The problem at this site is how to grip a sheet surface that mixes exposed backbone and hydrophobic side chains with polar and charged groups. The target is a carboxypeptidase-like regulatory domain-containing protein from Parasphingorhabdus sp., and the binder is a 94-residue minibinder. All structures and binding changes here are computed, and none has been checked by measurement.

Target: MNEPDLLIKGQVVGEDGHGIGQALVTVEGSVNFPEIAMITDDAGNFSVRLPLGDCTLQASAPDKRHGSLKICPRSGASFRIIVR

Starting binder: GTVRVRFRNPLLGEFEVEFDADGRLAEEPFILRPLAGDPTKYAVALVPLPDGRWRIDALRRIERNDYRTGSRVVPNPSPADVRRTLDELLARLQ

A model of the two together, with the target as the first chain:
Amino acid sequence: MNEPDLLIKGQVVGEDGHGIGQALVTVEGSVNFPEIAMITDDAGNFSVRLPLGDCTLQASAPDKRHGSLKICPRSGASFRIIVR
Amino acid sequence: GTVRVRFRNPLLGEFEVEFDADGRLAEEPFILRPLAGDPTKYAVALVPLPDGRWRIDALRRIERNDYRTGSRVVPNPSPADVRRTLDELLARLQ
């Protein structure tokens, strides 16, 4: 049994604060991190289960804006990724 | 002008990608979904990187909006590079 995954919630937004739908969020971590991606809903929301450890979330919007956020997942955490 | 190249993959079915005269990826839909097969199970993202390279992502659906992914950075991919990369990435996702 590996350590339990943590439920992480987040939102991809533009610089104006509006959520970005259909954005691709990918996880970049150590070699032990799972190769996982999420696609945001119309309001820019996503959720995923991740193991403990530092990782970087990369967001790519349909209009080719990009953003990233380094996180350390914690129980109940939520994050906002700004694309520009 | 540009050239549209048709690709076939056992998991994706058929899709088309547009290349310019120099063999560079042209403007494409951000996420390509299969025209045939199970349209909700697999997807492909063609992601331009800030340094001018491309990342090709193959996605296999696990849950509603969660996917397993395989990725490869391919500088200036040709049609052959796209086909080979997707074949390899999708095979690993089965």
């Amino acid at each position: 049994m590996n350590e339990p995954d943590l439920l992480i919630k987040g939102q991809v937004v533009g610089e104006d604060g509006h959520g970005i739908g259909q954005a691709l969020v990918t996880v970049e971590g150590s070699v032990n991190f799972p190769e996982i991606a999420m696609i945001t809903d119309d309001a820019g929301n996503f959720s995923v289960r991740l193991p403990l450890g530092d990782c970087t979330l990369q967001a790519s919007a349909p209009d080719k804006r990009h953003g990233s956020l380094k996180i350390c997942p914690r129980s109940g955490a939520s994050f906002r990724i700004i694309v520009r | 002008g540009t050239v549209r190249v048709r690709f076939r993959n056992p998991l994706l079915g058929e899709f088309e990608v547009e290349f310019d005269a120099d063999g560079r990826l042209a403007e494409e839909p951000f996420i390509l979904r299969p025209l045939a097969g199970d349209p909700t199970k697999y997807a492909v993202a063609l992601v331009p990187l800030p340094d001018g390279r491309w990342r090709i992502d193959a996605l296999r659906r696990i849950e509603r909006n969660d996917y397993r992914t395989g990725s490869r950075v391919v500088p200036n991919p040709s049609p052959a590079d796209v086909r080979r990369t997707l074949d390899e990435l999708l095979a690993r996702l089965q």

The binder's fifth strand begins paired with the target's backbone at Glu35 and Ala37. Each mutant is compared with the incumbent, the best design so far.

## Mutant 1: position 31

The edit is Ile31 to Tyr, at a binder loop residue with no steady target contact. Predicted binding is greatly reduced, and the starting design stays. No reliable bound arrangement emerges, so contacts cannot explain why.

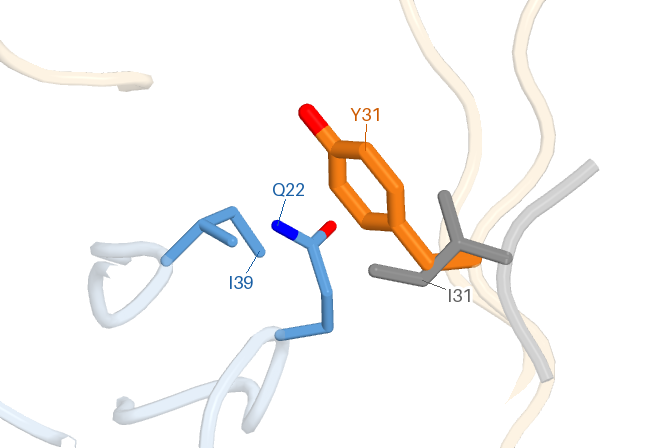
Ile31 to Tyr near Gln22 and Ile39, with the old side chain gray, the new one orange and target residues blue. The close-ups each come from a single predicted structure, whose polar contacts are dashed; the text goes by what most predictions agree on, which may be fewer bonds.

## Mutant 2: positions 31, 48, 65

Ile31 to Asp comes with Pro48 to Asp and Asn65 to Phe. Pro48 touches the target's Lys64 and His66, and Asn65 pairs with its Ile39 backbone. Predicted affinity decreases sharply. The complex is too uncertain to blame any one edit.

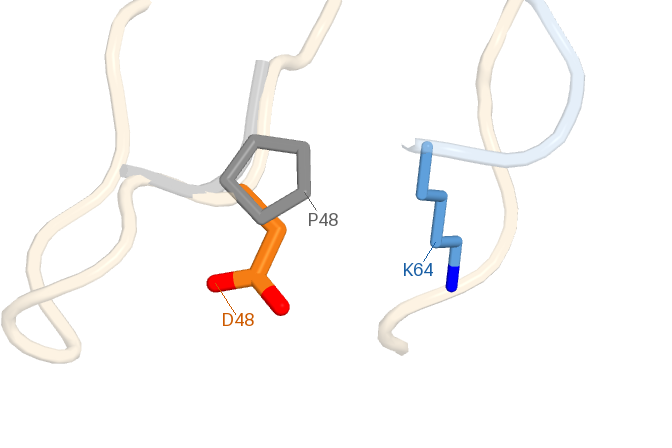
Pro48 to Asp near target Lys64, overlaid on the incumbent's pose.

## Mutant 3: position 30

Phe30 to Leu changes a loop residue resting on the target's Leu24, Ser60 and Pro62. Predicted binding is improved, and this becomes the incumbent. Leucine keeps the Leu24 and Ser60 contacts, and probably fits this patch more easily than a rigid ring.

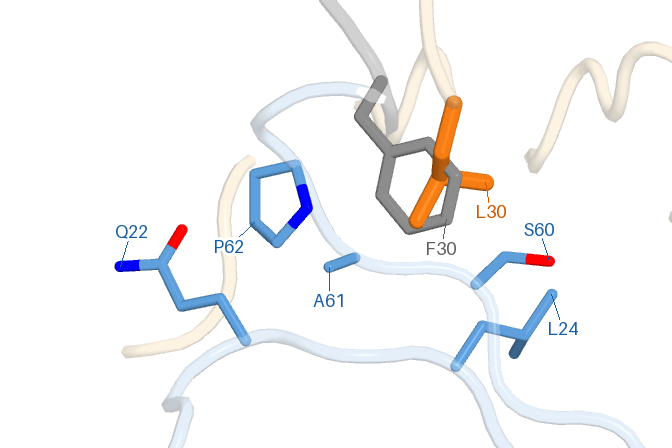
Phe30 to Leu beside target Leu24, Ser60 and Pro62.

## Mutant 4: positions 28, 57, 70

The edits are Glu28 to His, Asp57 to His and Gly70 to Phe. Glu28 grazes the target's Lys64, Asp57 grazes its Leu24 and Thr26, and Gly70 has no steady partner. The modelled interaction gets stronger, so all three carry forward. His57 lies against Leu24 and Phe70 against target Glu35, while His28 makes no steady contact here. Added packing may explain it, though the credit cannot be divided.

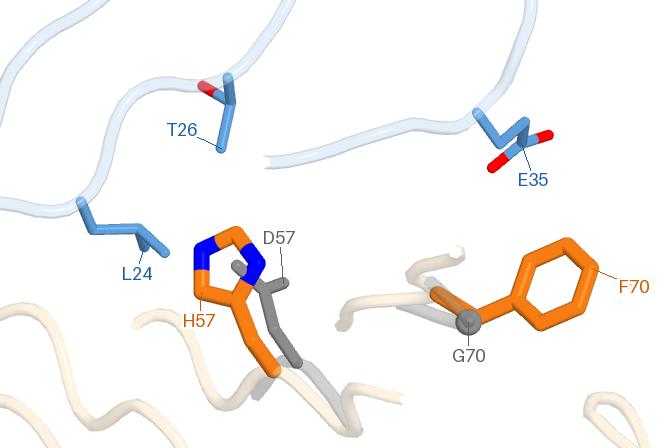
Asp57 to His and Gly70 to Phe with target Leu24, Thr26 and Glu35.

## Mutant 5: position 65

Asn65 to Gln lengthens the loop residue paired with the target's Ile39 backbone. Predicted binding is essentially unchanged, and the incumbent stays. Glutamine adds hydrogen bonds to the backbone of target Ile39 and Asn45, perhaps only replacing bonds to water.

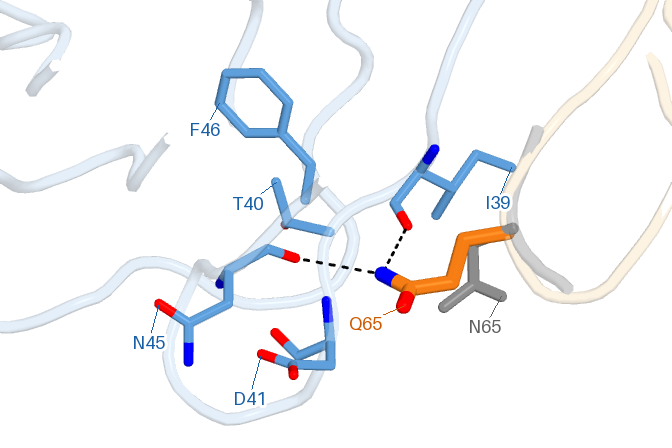
Asn65 to Gln near target Ile39 and Asn45.

## Mutant 6: position 70

Phe70 to Glu replaces the ring lying on the target's Glu35. This is predicted to be very harmful, and is dropped. No dependable pose results, but repulsion between the two carboxylates is a plausible cause.

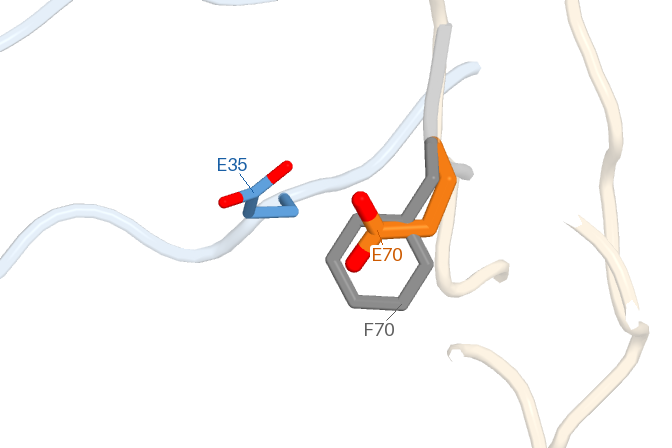
Phe70 to Glu near target Glu35, overlaid on the incumbent's pose.

## Mutant 7: position 66

Asp66 to Leu alters a strand residue that only brushes the target's Ile36, Ala37, Met38, Ser47 and Val48. Predicted affinity increases, making this the incumbent. Leucine settles onto Ile36 and Met38, whose hydrophobic surface likely suits it better than a charge.

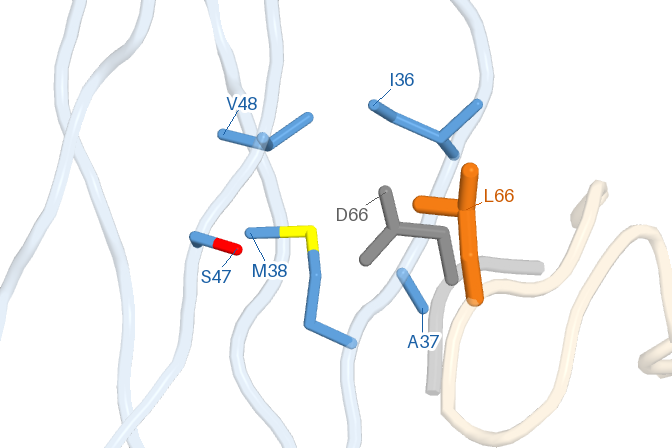
Asp66 to Leu beside target Ile36 and Met38.

## Mutant 8: positions 30, 68, 69

This combines Leu30 to Tyr, Arg68 to Ser and Thr69 to Phe. On the target, Leu30 now covers Ser60, Ala61 and Pro62, Arg68 skims Glu35 and Ile36, and Thr69 pairs with the Glu35 backbone and touches Ile36 and Ala37. The modelled interaction gets much weaker, and nothing is kept. Phe69 reaches more of the target but lacks that backbone bond, and binder residues 28, 59 and 70 lose contacts. The new rings may crowd the interface.

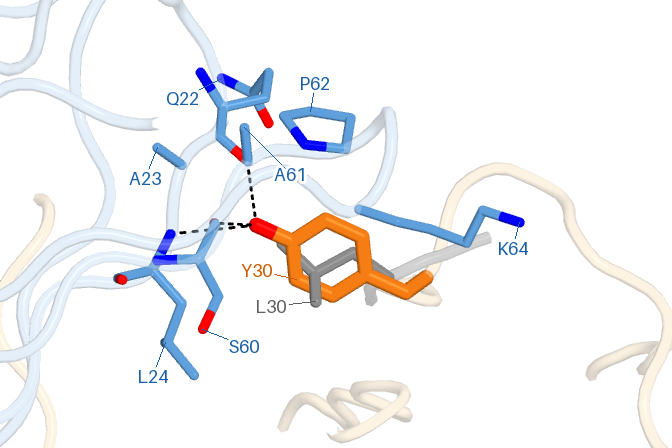
Leu30 to Tyr beside target Ser60, Ala61 and Pro62.

## Mutant 9: position 28

His28 to Gln swaps a loop residue that now makes a backbone hydrogen bond with the target's Lys64. The edit is predicted to be harmless but no gain, so histidine stays. The bond survives, apparently not needing the ring.

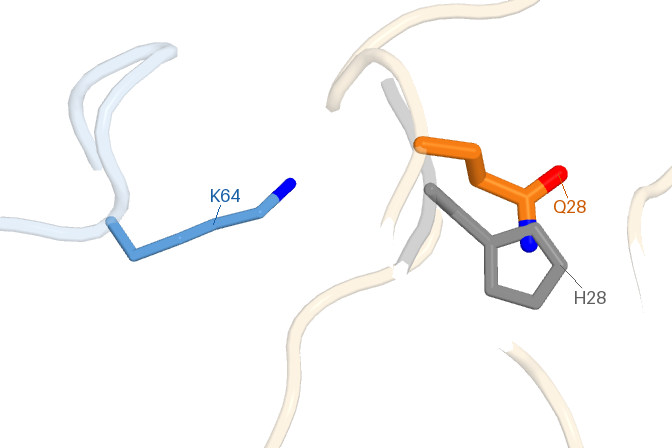
His28 to Gln near target Lys64.

## Mutant 10: position 65

Asn65 to Gln returns, now beside Leu66, with asparagine still paired to target Ile39. Predicted affinity holds level, and the edit is not kept. The same extra bonds to target Ile39 and Asn45 form, evidently worth little alone.

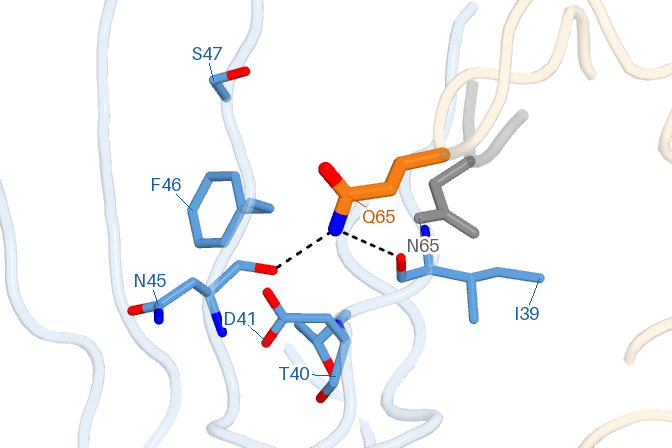
Asn65 to Gln with target Ile39, Asn45 and Ser47.

## Mutant 11: positions 30, 33, 70

Leu30 to Phe joins Arg33 to Lys and Phe70 to Leu. The old residues respectively cover the target's Ser60 to Pro62, graze Ile39 and rest on Glu35. Predicted binding is reduced, and the incumbent stands. Phe30 covers the same patch, Lys33 grazes target Gln22, and Leu70 hardly reaches Glu35. Both that thinner packing and the return of Phe30 could contribute.

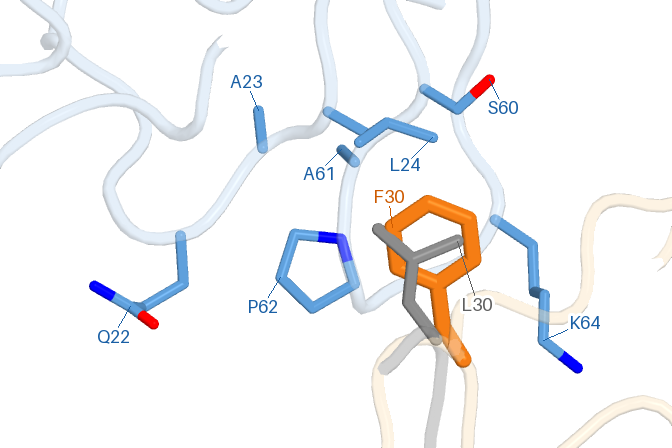
Leu30 to Phe beside target Ser60, Ala61 and Pro62.

## Mutant 12: position 30

Leu30 to Ala trims the side chain covering the target's Ser60 to Pro62. Predicted affinity decreases, so leucine stays. Alanine seems too short to fill the patch, and binder Glu27 loses its salt bridge to target Lys64.

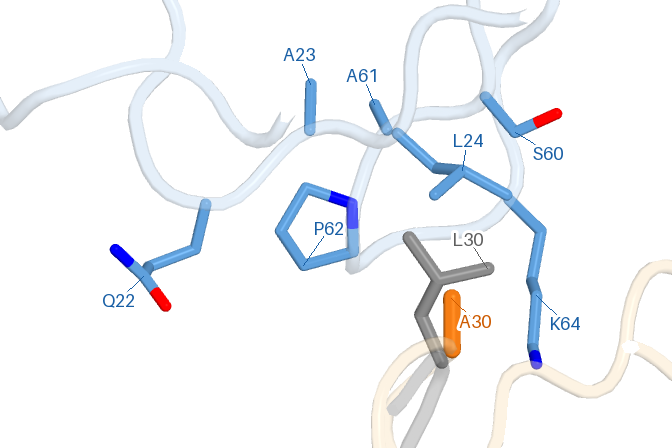
Leu30 to Ala beside target Ser60, Ala61 and Pro62.

## Mutant 13: positions 48, 57, 68

The edits are Pro48 to Arg, His57 to Val and Arg68 to Ser. The first two touch the target's Lys64 and Leu24 respectively, while Arg68 skims Glu35 and Ile36. Predicted binding is about the same, and none is adopted. Arg48 makes a backbone hydrogen bond with target His66, Val57 still meets Leu24, and Ser68 stays peripheral. These positions look tolerant, unless effects cancel.

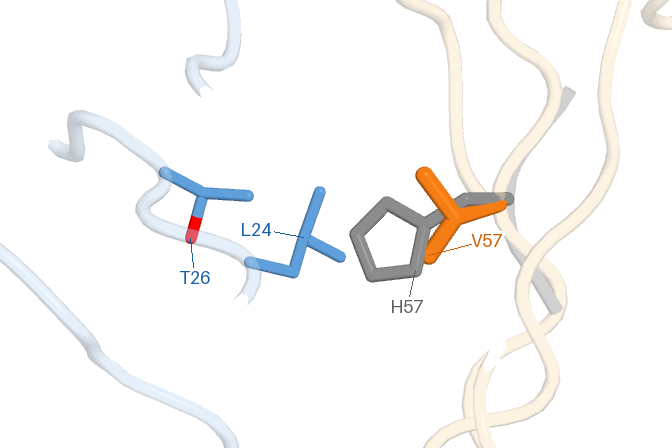
His57 to Val near target Leu24 and Thr26.

## Mutant 14: position 67

Tyr67 to Ala removes a ring lying on the target's Ile39, at a residue paired with its Ala37 backbone. The modelled interaction gets weaker, and tyrosine stays. The pairing survives, but the Ile39 contact goes and the binder shifts, suggesting the ring helps anchor it.

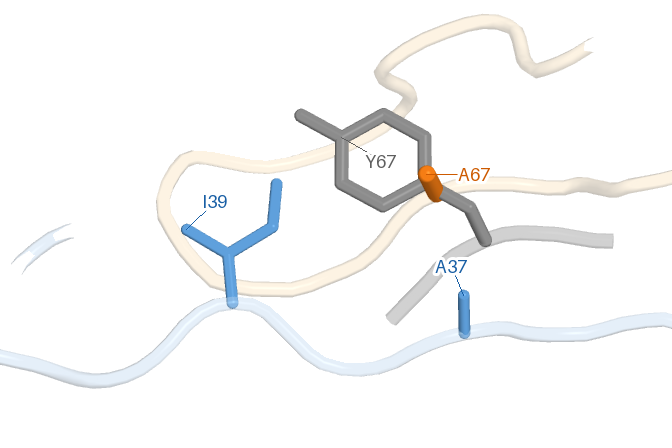
Tyr67 to Ala with target Ala37 and Ile39.

## Mutant 15: positions 30, 48, 69

Here Leu30 to Phe accompanies Pro48 to Asp and Thr69 to Ser. The old side chains respectively touch the target's Ser60 to Pro62, Lys64, and Ile36 and Ala37. The set is predicted to be harmful and is discarded. Asp48 gains a salt bridge to Lys64, apparently too little to offset Phe30 or Ser69's lost Ala37 contact.

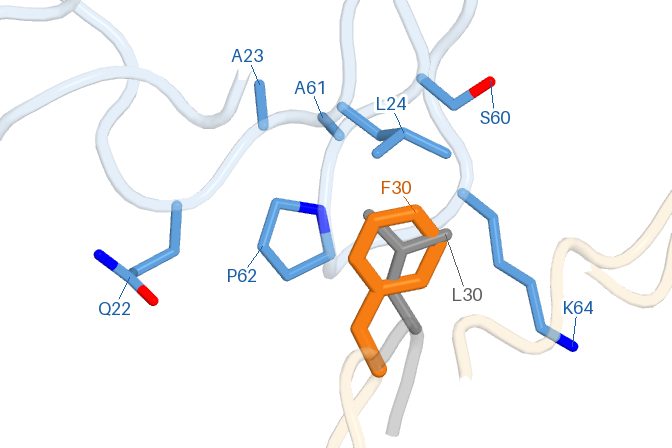
Leu30 to Phe near target Leu24, Ser60 and Pro62.

## Mutant 16: positions 31, 33, 68

The edits are Ile31 to Glu, Arg33 to Asp and Arg68 to Leu. Ile31 now rests on the target's Ile39, which Arg33 grazes, and Arg68 skims Glu35 and Ile36. Predicted affinity decreases steeply, leaving the incumbent in place. Neither acid holds a contact, Leu68 stays peripheral, and the pose moves. Carboxylates probably make poor neighbours for Ile39.

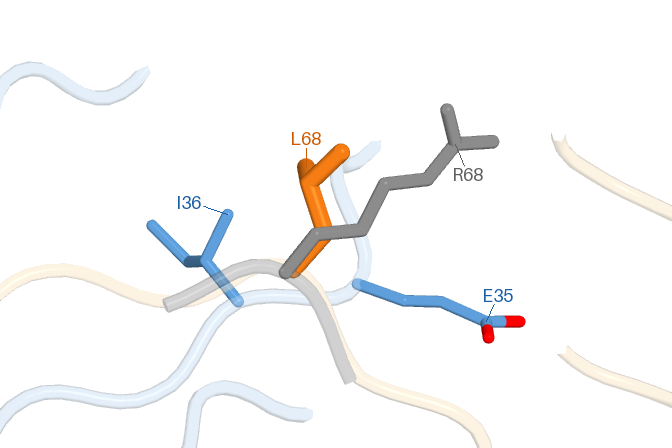
Arg68 to Leu near target Glu35 and Ile36.

## Mutant 17: positions 31, 65, 67

Ile31 to Tyr, Asn65 to Gln and Tyr67 to Phe all alter residues touching the target's Ile39. Predicted binding is improved, and this becomes the incumbent. Tyr31 lies on target Gln22 and Ile39 and hydrogen bonds to the backbone of Gln22 and Leu24. Gln65 makes its extra bonds, and Phe67 keeps tyrosine's contacts. No edit is isolated here, but given mutant 1, Tyr31 seems to depend on its surroundings.

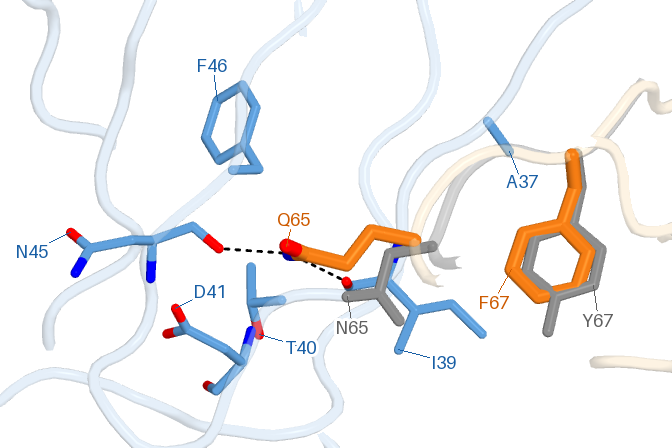
Asn65 to Gln and Tyr67 to Phe with target Ala37, Ile39 and Asn45.

## Mutant 18: position 29

Pro29 to Glu changes a loop residue just brushing the target's Lys64. The modelled interaction gets weaker, so proline stays. Glutamate finds no steady partner, and the hydrogen bonds from His28 to Lys64 and Tyr31 to target Gln22 disappear. Proline may hold this loop in shape.

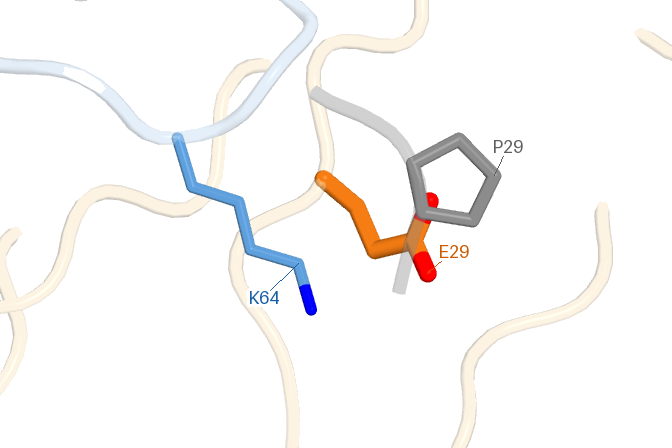
Pro29 to Glu near target Lys64.

## What the target wants

Mutant 17 is the overall best, combining its edits with those of mutants 3, 4 and 7. Its interface is modelled confidently, and its predicted binding is far better than the start's.

Final binder: GTVRVRFRNPLLGEFEVEFDADGRLAEHPLYLRPLAGDPTKYAVALVPLPDGRWRIHALRRIERQLFRTFSRVVPNPSPADVRRTLDELLARLQ

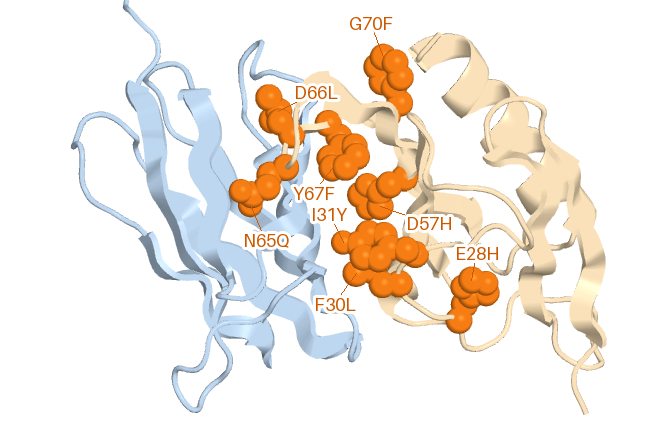
The final complex, target pale blue and binder pale orange, with side chains that differ from the start as orange spheres.

The predictions favor backbone pairing from binder positions 65, 67 and 69 to the target's Ile39, Ala37 and Glu35, reinforced by packing. That means leucine at 66 against target Ile36 and Met38, an aromatic ring at 67 over Ile39, threonine retained at 69, and phenylalanine at 70 against Glu35.

In the binder's loop, they favor proline at 29 and a medium-sized leucine at 30 against target Ser60 and Pro62. Tyrosine at 31 is favored only in the later setting, alongside Gln65 and Phe67. Binder positions 57 and 59 cover target Leu24, with histidine or valine apparently acceptable at 57.

Avoid alanine at 30 or 67, rings at 30, and glutamate at 29 or 70. Acids at 31 and 33 are also suspect, though tried only in combinations. An extra hydrogen bond or salt bridge does not by itself ensure better predicted binding.